User: The target is the lasso peptide biosynthesis B2 protein from Rhodococcus.

Target sequence: MTTALGLERSEIAVGFPRMVTVRVAVAVARFLAACKPVQIERTLGILARGAKPASAQHATRIRKEVVAVSSRCAGQYCLQRAIAVVLLSRIEGVWPDWCAGARIDPFMAHSWIEVDGAPVGEVFTNGFYAKMITVTARKEQG

Starting nanobody, numbered sequentially: DVQLVESGGGLVQPGGSLRLSCAASESFFSNWFVAWYRQGPGEQRELVAVITYRGATRYADSVKGRFTISRDNAKNMVYLLMSNLRPEDTAVYYCNRGSSGPWGQGTQVTVSS

Predicted structure:
């Protein structure tokens, strides 16, 4: 099972007003994903301030909405997908952990979101990637 | 295609040390990960070490404890400090932002017994 193929299906219905909001977030995420990593991390860190932790249920729904409106959110687009999810979450006052990491053998890099230390909507479990970057809503950021 | 410039290779005795350098353009620095690879004669290119833009590192098991990857953001440089070198470390060393090309010419490290 690989969500990394960019062929994730989402059966969630996204109504017209929500579809516009989600598509705008996906578009903003596309531009952010093209920025330097320091700029992305700084921007997301600023946005995470003041947000409440997201629930797994909420984060799952947001991720399904992003996949439903954007077929590009996989592979390199995993960065765009993860950014879009946290942007939408912030609009609703919450923030899941935004993560990026790698594994060495074979070398693979990925970006995803976590709630309570668990990846959301991914086919892998904790430890598959060495988590190297995290943006969290907690005040003491690493 | 922007190529990275590797340097710092040479001939060294077993147990010796070398510091390899990778000069990176601004576009190279926009990558989340920078890695050193090596390729011995007749062998497949293998990953040696990875560093993130914030300095988190990972190493291949064969070099843990002997090699250190680092970066200097002010100079746009990535380094590989190789210590306690062994003949089996003989290879052409490359830096890259992933596992695919384009590859530079690399820098030769030869550890002669």
């Amino acid at each position: 099972m690989t969500t990394a193929l960019g062929l994730e299906r989402s059966e969630i219905a996204v109504g017209f007003p929500r579809m516009v909001t989600v598509r705008v977030a996906v578009a903003v995420a596309r531009f952010l994903a093209a920025c330097k990593p320091v700029q992305i991390e700084r921007t997301l860190g600023i946005l995470a301030r003041g947000a409440k932790p997201a629930s797994a249920q909420h984060a799952t729904r947001i991720r399904k909405e992003v996949v439903a409106v954007s077929s590009r959110c996989a592979g390199q687009y995993c960065l765009q997908r993860a950014i879009a999810v946290v942007l939408l979450s912030r609009i609703e006052g919450v923030w899941p952990d935004w993560c990026a990491g790698a594994r060495i053998d074979p070398f693979m890099a990925h970006s995803w979101i976590e709630v309570d230390g668990a990846p959301v909507g991914e086919v892998f479990t904790n430890g598959f990637y060495a988590k190297m970057i995290t943006v969290t809503a907690r005040k003491e950021q690493g | 295609d922007v190529q990275l410039v590797e340097s710092g290779g040479g001939l060294v005795q077993p147990g010796g040390s070398l510091r390899l350098s990778c000069a990176a353009s601004e576009s190279f620095f926009s990558n989340w990960f920078v890695a050193w690879y090596r390729q011995g004669p007749g062998e497949q290119r293998e990953l040696v070490a990875v560093i993130t833009y914030r300095g988190a590192t990972r190493y291949a098991d064969s070099v843990k404890g002997r090699f250190t990857i680092s970066r200097d953001n002010a100079k746009n440089m990535v380094y590989l400090l190789m210590s306690n070198l062994r003949p089996e470390d003989t290879a052409v060393y490359y830096c890259n932002r992933g596992s695919s090309g384009p590859w530079g010419q690399g820098t030769q490290v030869t550890v002669s017994s």

Advisor: All structures and binding outcomes here are computed, with no measurements behind them.

User: Take tryptophan in place of the nanobody's Glu26, tyrosine in place of Ser30 and methionine in place of Phe33, all in CDR1. Glu26 forms a salt bridge with target Lys36, Ser30 grazes target Pro37, and Phe33 rests on target Gly101, Ala102, Phe107, Ala109 and Met132. Is this mutant predicted to bind more strongly?

Advisor: No, it appears to bind more weakly, with no reliable placement on the target. Losing the salt bridge or the aromatic ring could be responsible.

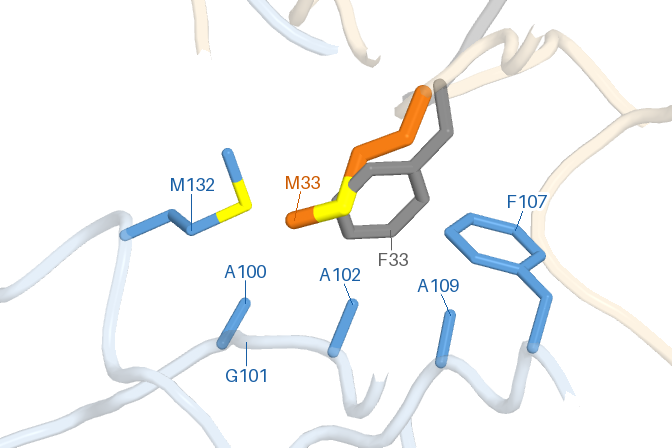
Methionine in place of Phe33 near target Ala102 and Phe107, with the old side chain gray, the new orange and target residues blue. Throughout, dashed lines are the polar contacts of just the one model drawn; only those that persist from model to model count as bonds in the text.

User: Is tyrosine in place of Phe33, on that same patch, deleterious by itself?

Advisor: Yes, it is predicted to be deleterious. Its binding position is uncertain, so contacts cannot explain why.

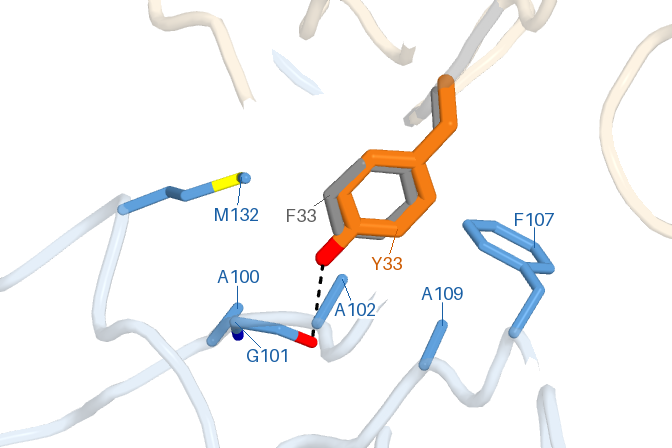
Tyrosine in place of Phe33, near target Gly101, Ala102 and Phe107.

User: Pair that tyrosine with proline in place of CDR3's Gly98, which brushes target Phe107. Which way does affinity shift?

Advisor: Upward; predicted affinity rises, making this the current lead. Pro98 sits against target Phe107, while Tyr33 hydrogen-bonds to the target's Gly101 backbone and contacts Ala102, Phe107 and Ala109. Since tyrosine alone fares worse, proline seems to make the difference, perhaps by stiffening the loop against Phe107.

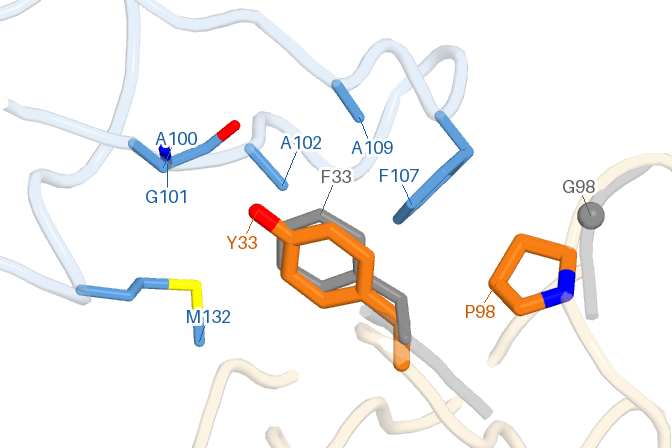
Tyrosine in place of Phe33 and proline in place of Gly98, near target Gly101 and Phe107.

User: Next come tryptophan in place of that Tyr33 and, in CDR2, alanine in place of Val50 and aspartate in place of Thr57. Val50 contacts target Ile104, and Thr57 skims target Met132. Will the target be bound less tightly?

Advisor: Yes, far less tightly in the prediction, which finds no dependable arrangement. Tryptophan may crowd the patch and alanine may leave a gap, but neither is tested alone.

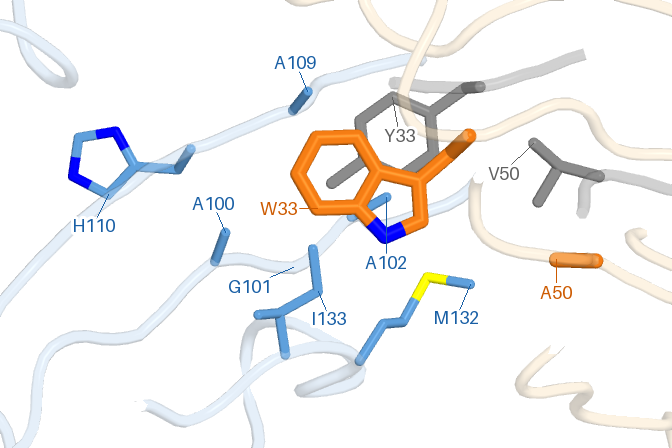
Tryptophan in place of Tyr33 and alanine in place of Val50, near target Ala102, Ala109 and Met132.

User: CDR3's Ser99 has no stable target contact. Is a mutant with asparagine in place of Ser99 predicted to bind more strongly?

Advisor: Yes, it appears to, and it becomes the current lead. Asn99 just reaches target Phe107, and the nanobody's Ser30 now meets target Lys36. These small changes do not clearly explain the gain.

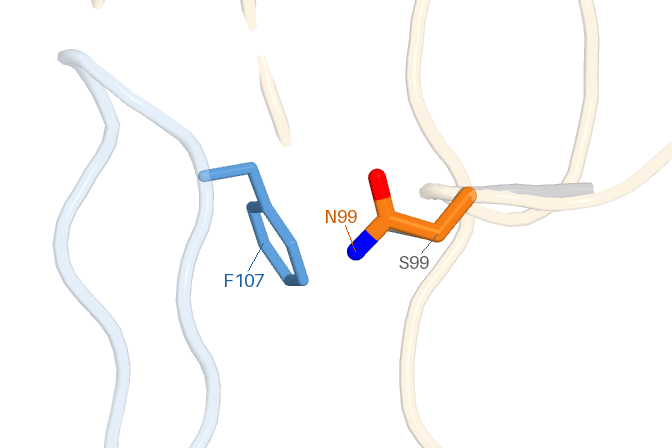
Asparagine in place of Ser99, near target Phe107.

User: Consider aspartate in place of that Ser30 and isoleucine in place of CDR2's Tyr53. Tyr53 lies against target Pro37, Val38, Glu41 and Ile133, and hydrogen-bonds to Glu41. Is the pair deleterious?

Advisor: Yes, severely so in the prediction. Asp30 gains a salt bridge with target Lys36, but Ile53 keeps only target Pro37 and Val38. The new bridge apparently cannot offset losing the ring's reach and its hydroxyl.

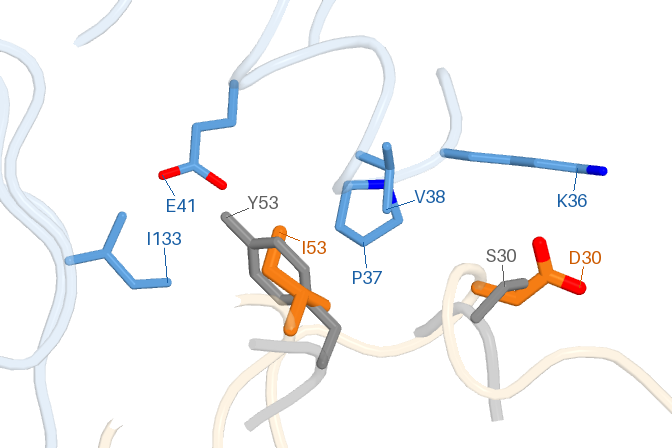
Isoleucine in place of Tyr53 and aspartate in place of Ser30, near target Lys36, Pro37 and Glu41.

User: Which way does affinity shift with only isoleucine in place of Tyr53, the partner of target Glu41?

Advisor: Downward; predicted affinity drops sharply, and the fit becomes uncertain. This mutation suffices for a large loss, probably because isoleucine is shorter and cannot hydrogen-bond to Glu41.

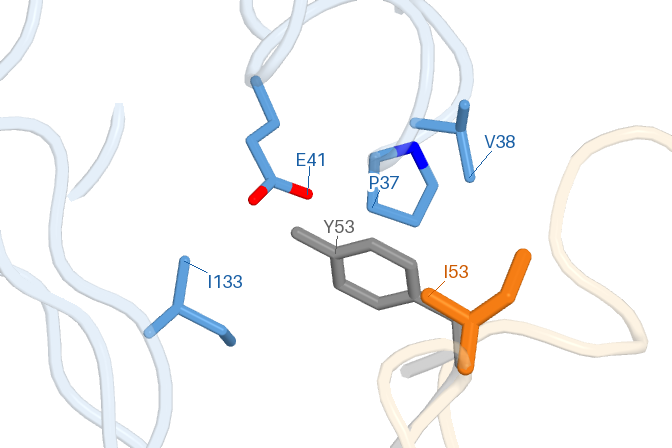
Isoleucine in place of Tyr53, overlaid on the earlier design's pose near target Pro37, Val38 and Glu41.

User: CDR2's Arg54 forms a salt bridge with target Glu41. Will the target be bound less tightly with asparagine in place of Arg54?

Advisor: No, more tightly by prediction, so this is now the current lead. Asn54 only lightly touches target Glu41, Met132 and Ile133. The contacts offer no clear reason, though ordering a long, flexible arginine may cost more than its salt bridge returns.

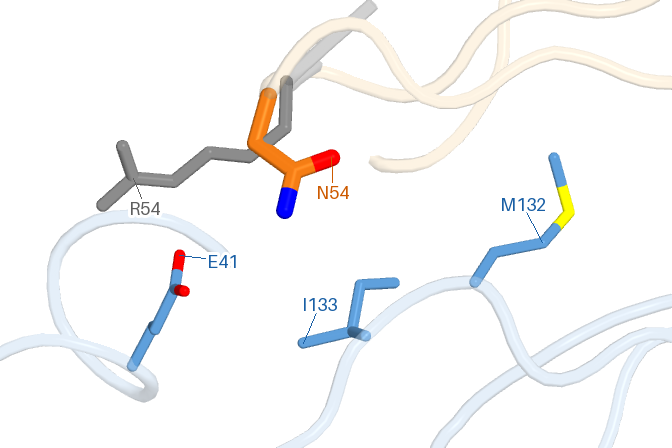
Asparagine in place of Arg54, near target Glu41, Met132 and Ile133.

User: Try glutamate in place of Tyr33, threonine in place of Val50 and serine in place of that Asn54. Tyr33 still bonds to target Gly101, and Val50 grazes target Ile104, Phe107 and Met132. Is stronger binding predicted?

Advisor: No, it appears far weaker, with no trustworthy placement. A charge on Tyr33's largely nonpolar patch is a plausible cause, though the mutations are not separated.

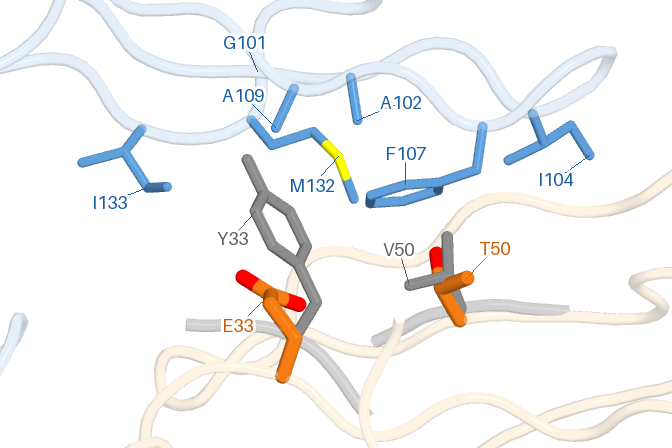
Glutamate in place of Tyr33 and threonine in place of Val50, overlaid on the earlier pose near target Ala102, Ile104 and Phe107.

User: CDR1's Trp32 nestles among target Pro37, Ile40, Leu79, Trp98 and Ile133, while CDR2's Ala56 contacts target Met132 and Asn54 brushes it. Are arginine in place of Trp32, threonine in place of Asn54 and valine in place of Ala56 deleterious together?

Advisor: Yes, they are predicted to be highly deleterious, leaving the binding position unresolved. Arginine would bring charge into a hydrophobic pocket, although the other mutations may contribute.

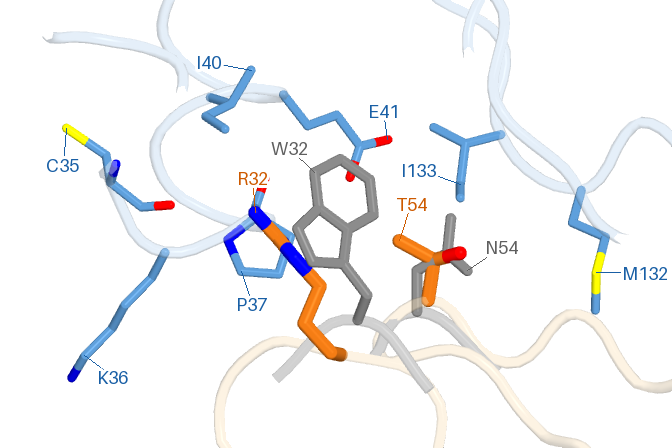
Arginine in place of Trp32 and threonine in place of Asn54, overlaid on the earlier pose near target Pro37, Ile40 and Ile133.

User: In that pocket, which way does tyrosine in place of Trp32 shift affinity?

Advisor: Downward; predicted affinity falls steeply. Tyr32 keeps target Pro37 and Leu79 but loses Ile40, Trp98 and Ile133. The pocket seems to need tryptophan's broad double ring.

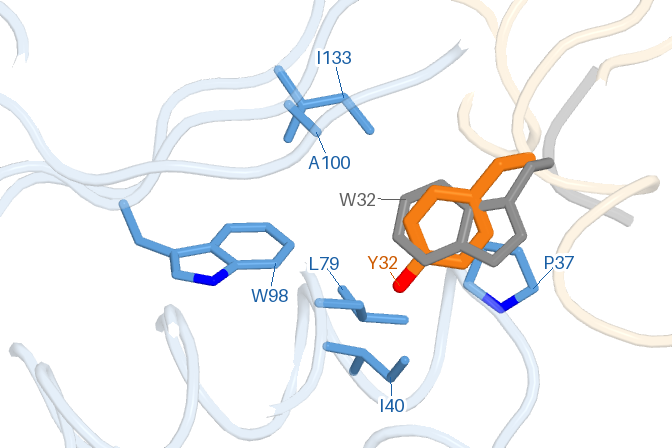
Tyrosine in place of Trp32, near target Pro37, Leu79, Trp98 and Ile133.

User: Will the target be bound less tightly with alanine in place of Thr57, which only skims target Met132?

Advisor: No, about equally tightly in the prediction, so the current lead stays. Ala57 skims Met132 too, suggesting this side chain matters little.

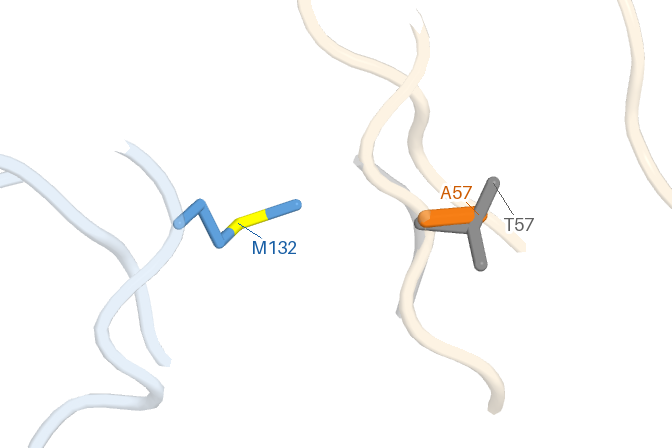
Alanine in place of Thr57, near target Met132.

User: Combine alanine in place of Thr57 with alanine in place of Thr52 and isoleucine in place of Arg58, all in CDR2. Thr52 contacts target Met132, and Arg58 contacts target Ile104 and Ala130. Is stronger binding predicted?

Advisor: Yes, it appears stronger, and all three mutations enter the current lead. Ile58 lies against target Ala102, Arg103, Ile104 and Met132, while Ala52 grazes target Met132 and Ile133. The nanobody's Tyr33 and Val50 also gain contacts. Closer hydrophobic packing is the likely reason, but no single mutation can be credited.

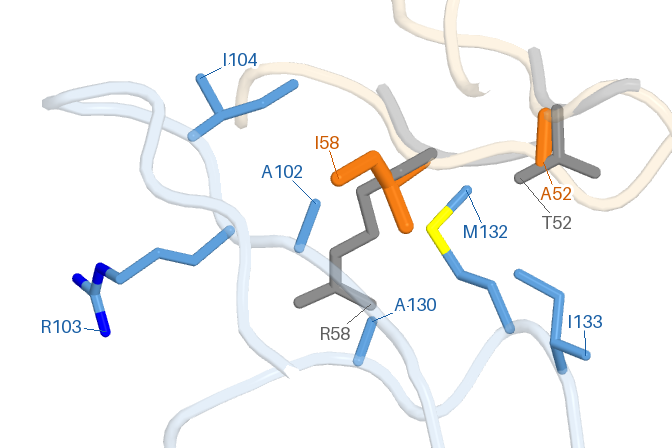
Isoleucine in place of Arg58 and alanine in place of Thr52, near target Ala102, Ile104 and Met132.

User: Tyr33 now touches target Ala102, Phe107, Ala109 and Met132, and still bonds to the Gly101 backbone. Is phenylalanine in place of Tyr33 deleterious?

Advisor: No, it is predicted to be neutral, and the current lead keeps tyrosine. Phe33 retains the packing without the hydrogen bond, so the ring seems to matter more than the hydroxyl.

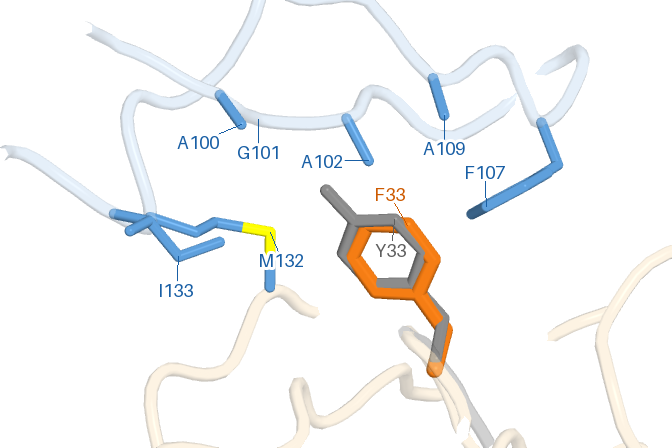
Phenylalanine in place of Tyr33, near target Gly101, Ala102 and Phe107.

User: Take asparagine in place of both Trp32 and Tyr53, plus isoleucine in place of Asn99. Trp32 fills the pocket by target Leu79, Tyr53 bonds to target Glu41, and Asn99 brushes target Phe107. Which way does affinity shift?

Advisor: Downward; predicted affinity drops greatly. Asn32 keeps only target Pro37, Asn53 just reaches target Val38, and Ile99 has no lasting contact. The nanobody's Tyr33 also loses its hydrogen bond. Removing both large rings probably explains the loss, as replacing either alone is already costly.

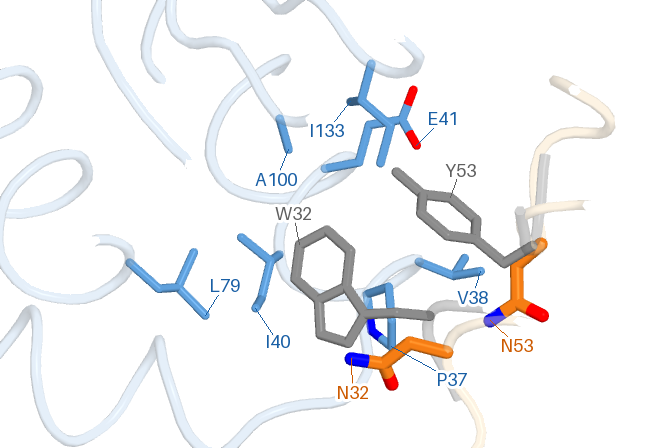
Asparagine in place of both Trp32 and Tyr53, near target Pro37, Val38, Glu41 and Leu79.

User: Which design is best overall, and what does this target want?

Advisor: The best carries Tyr33, Ala52, Asn54, Ala57, Ile58, Pro98 and Asn99, and is predicted to bind far better than the start, with a confidently modelled interface.

Final sequence: DVQLVESGGGLVQPGGSLRLSCAASESFFSNWYVAWYRQGPGEQRELVAVIAYNGAAIYADSVKGRFTISRDNAKNMVYLLMSNLRPEDTAVYYCNRPNSGPWGQGTQVTVSS

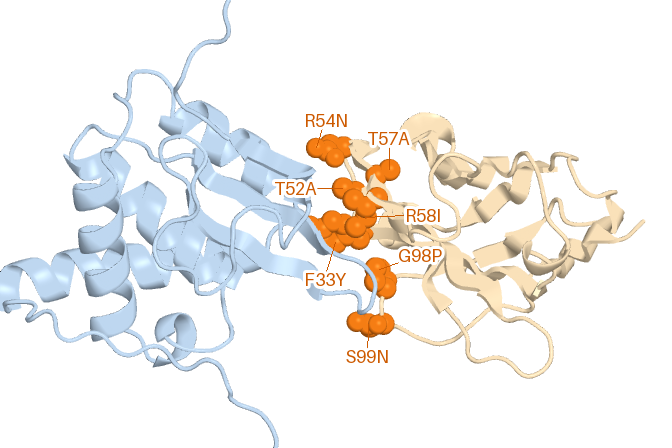
The final complex, with the target pale blue, the nanobody pale orange and side chains that differ from the start as orange spheres.

The predictions favor an interface carried by aromatic nanobody residues. Trp32 fills the pocket of target Pro37, Leu79, Trp98, Ala100 and Ile133. Tyr53 covers target Pro37 and Val38 and hydrogen-bonds to Glu41. Position 33 takes tyrosine or phenylalanine against target Ala102, Phe107, Ala109 and Met132.

Around these, they favor nonpolar side chains: framework Leu47 and Val50 on target Ile104 and Phe107, Pro98 on Phe107, and Ala56 and Ile58 on Met132. Asparagine is preferred to serine at 99 and to arginine at 54, where it ends up hydrogen-bonded to the target's Met132 backbone.

The predictions argue against shrinking Trp32 or Tyr53, or counting on a salt bridge to compensate. Charges at nanobody positions 32 and 33 also look unfavorable, though they appear only alongside other mutations.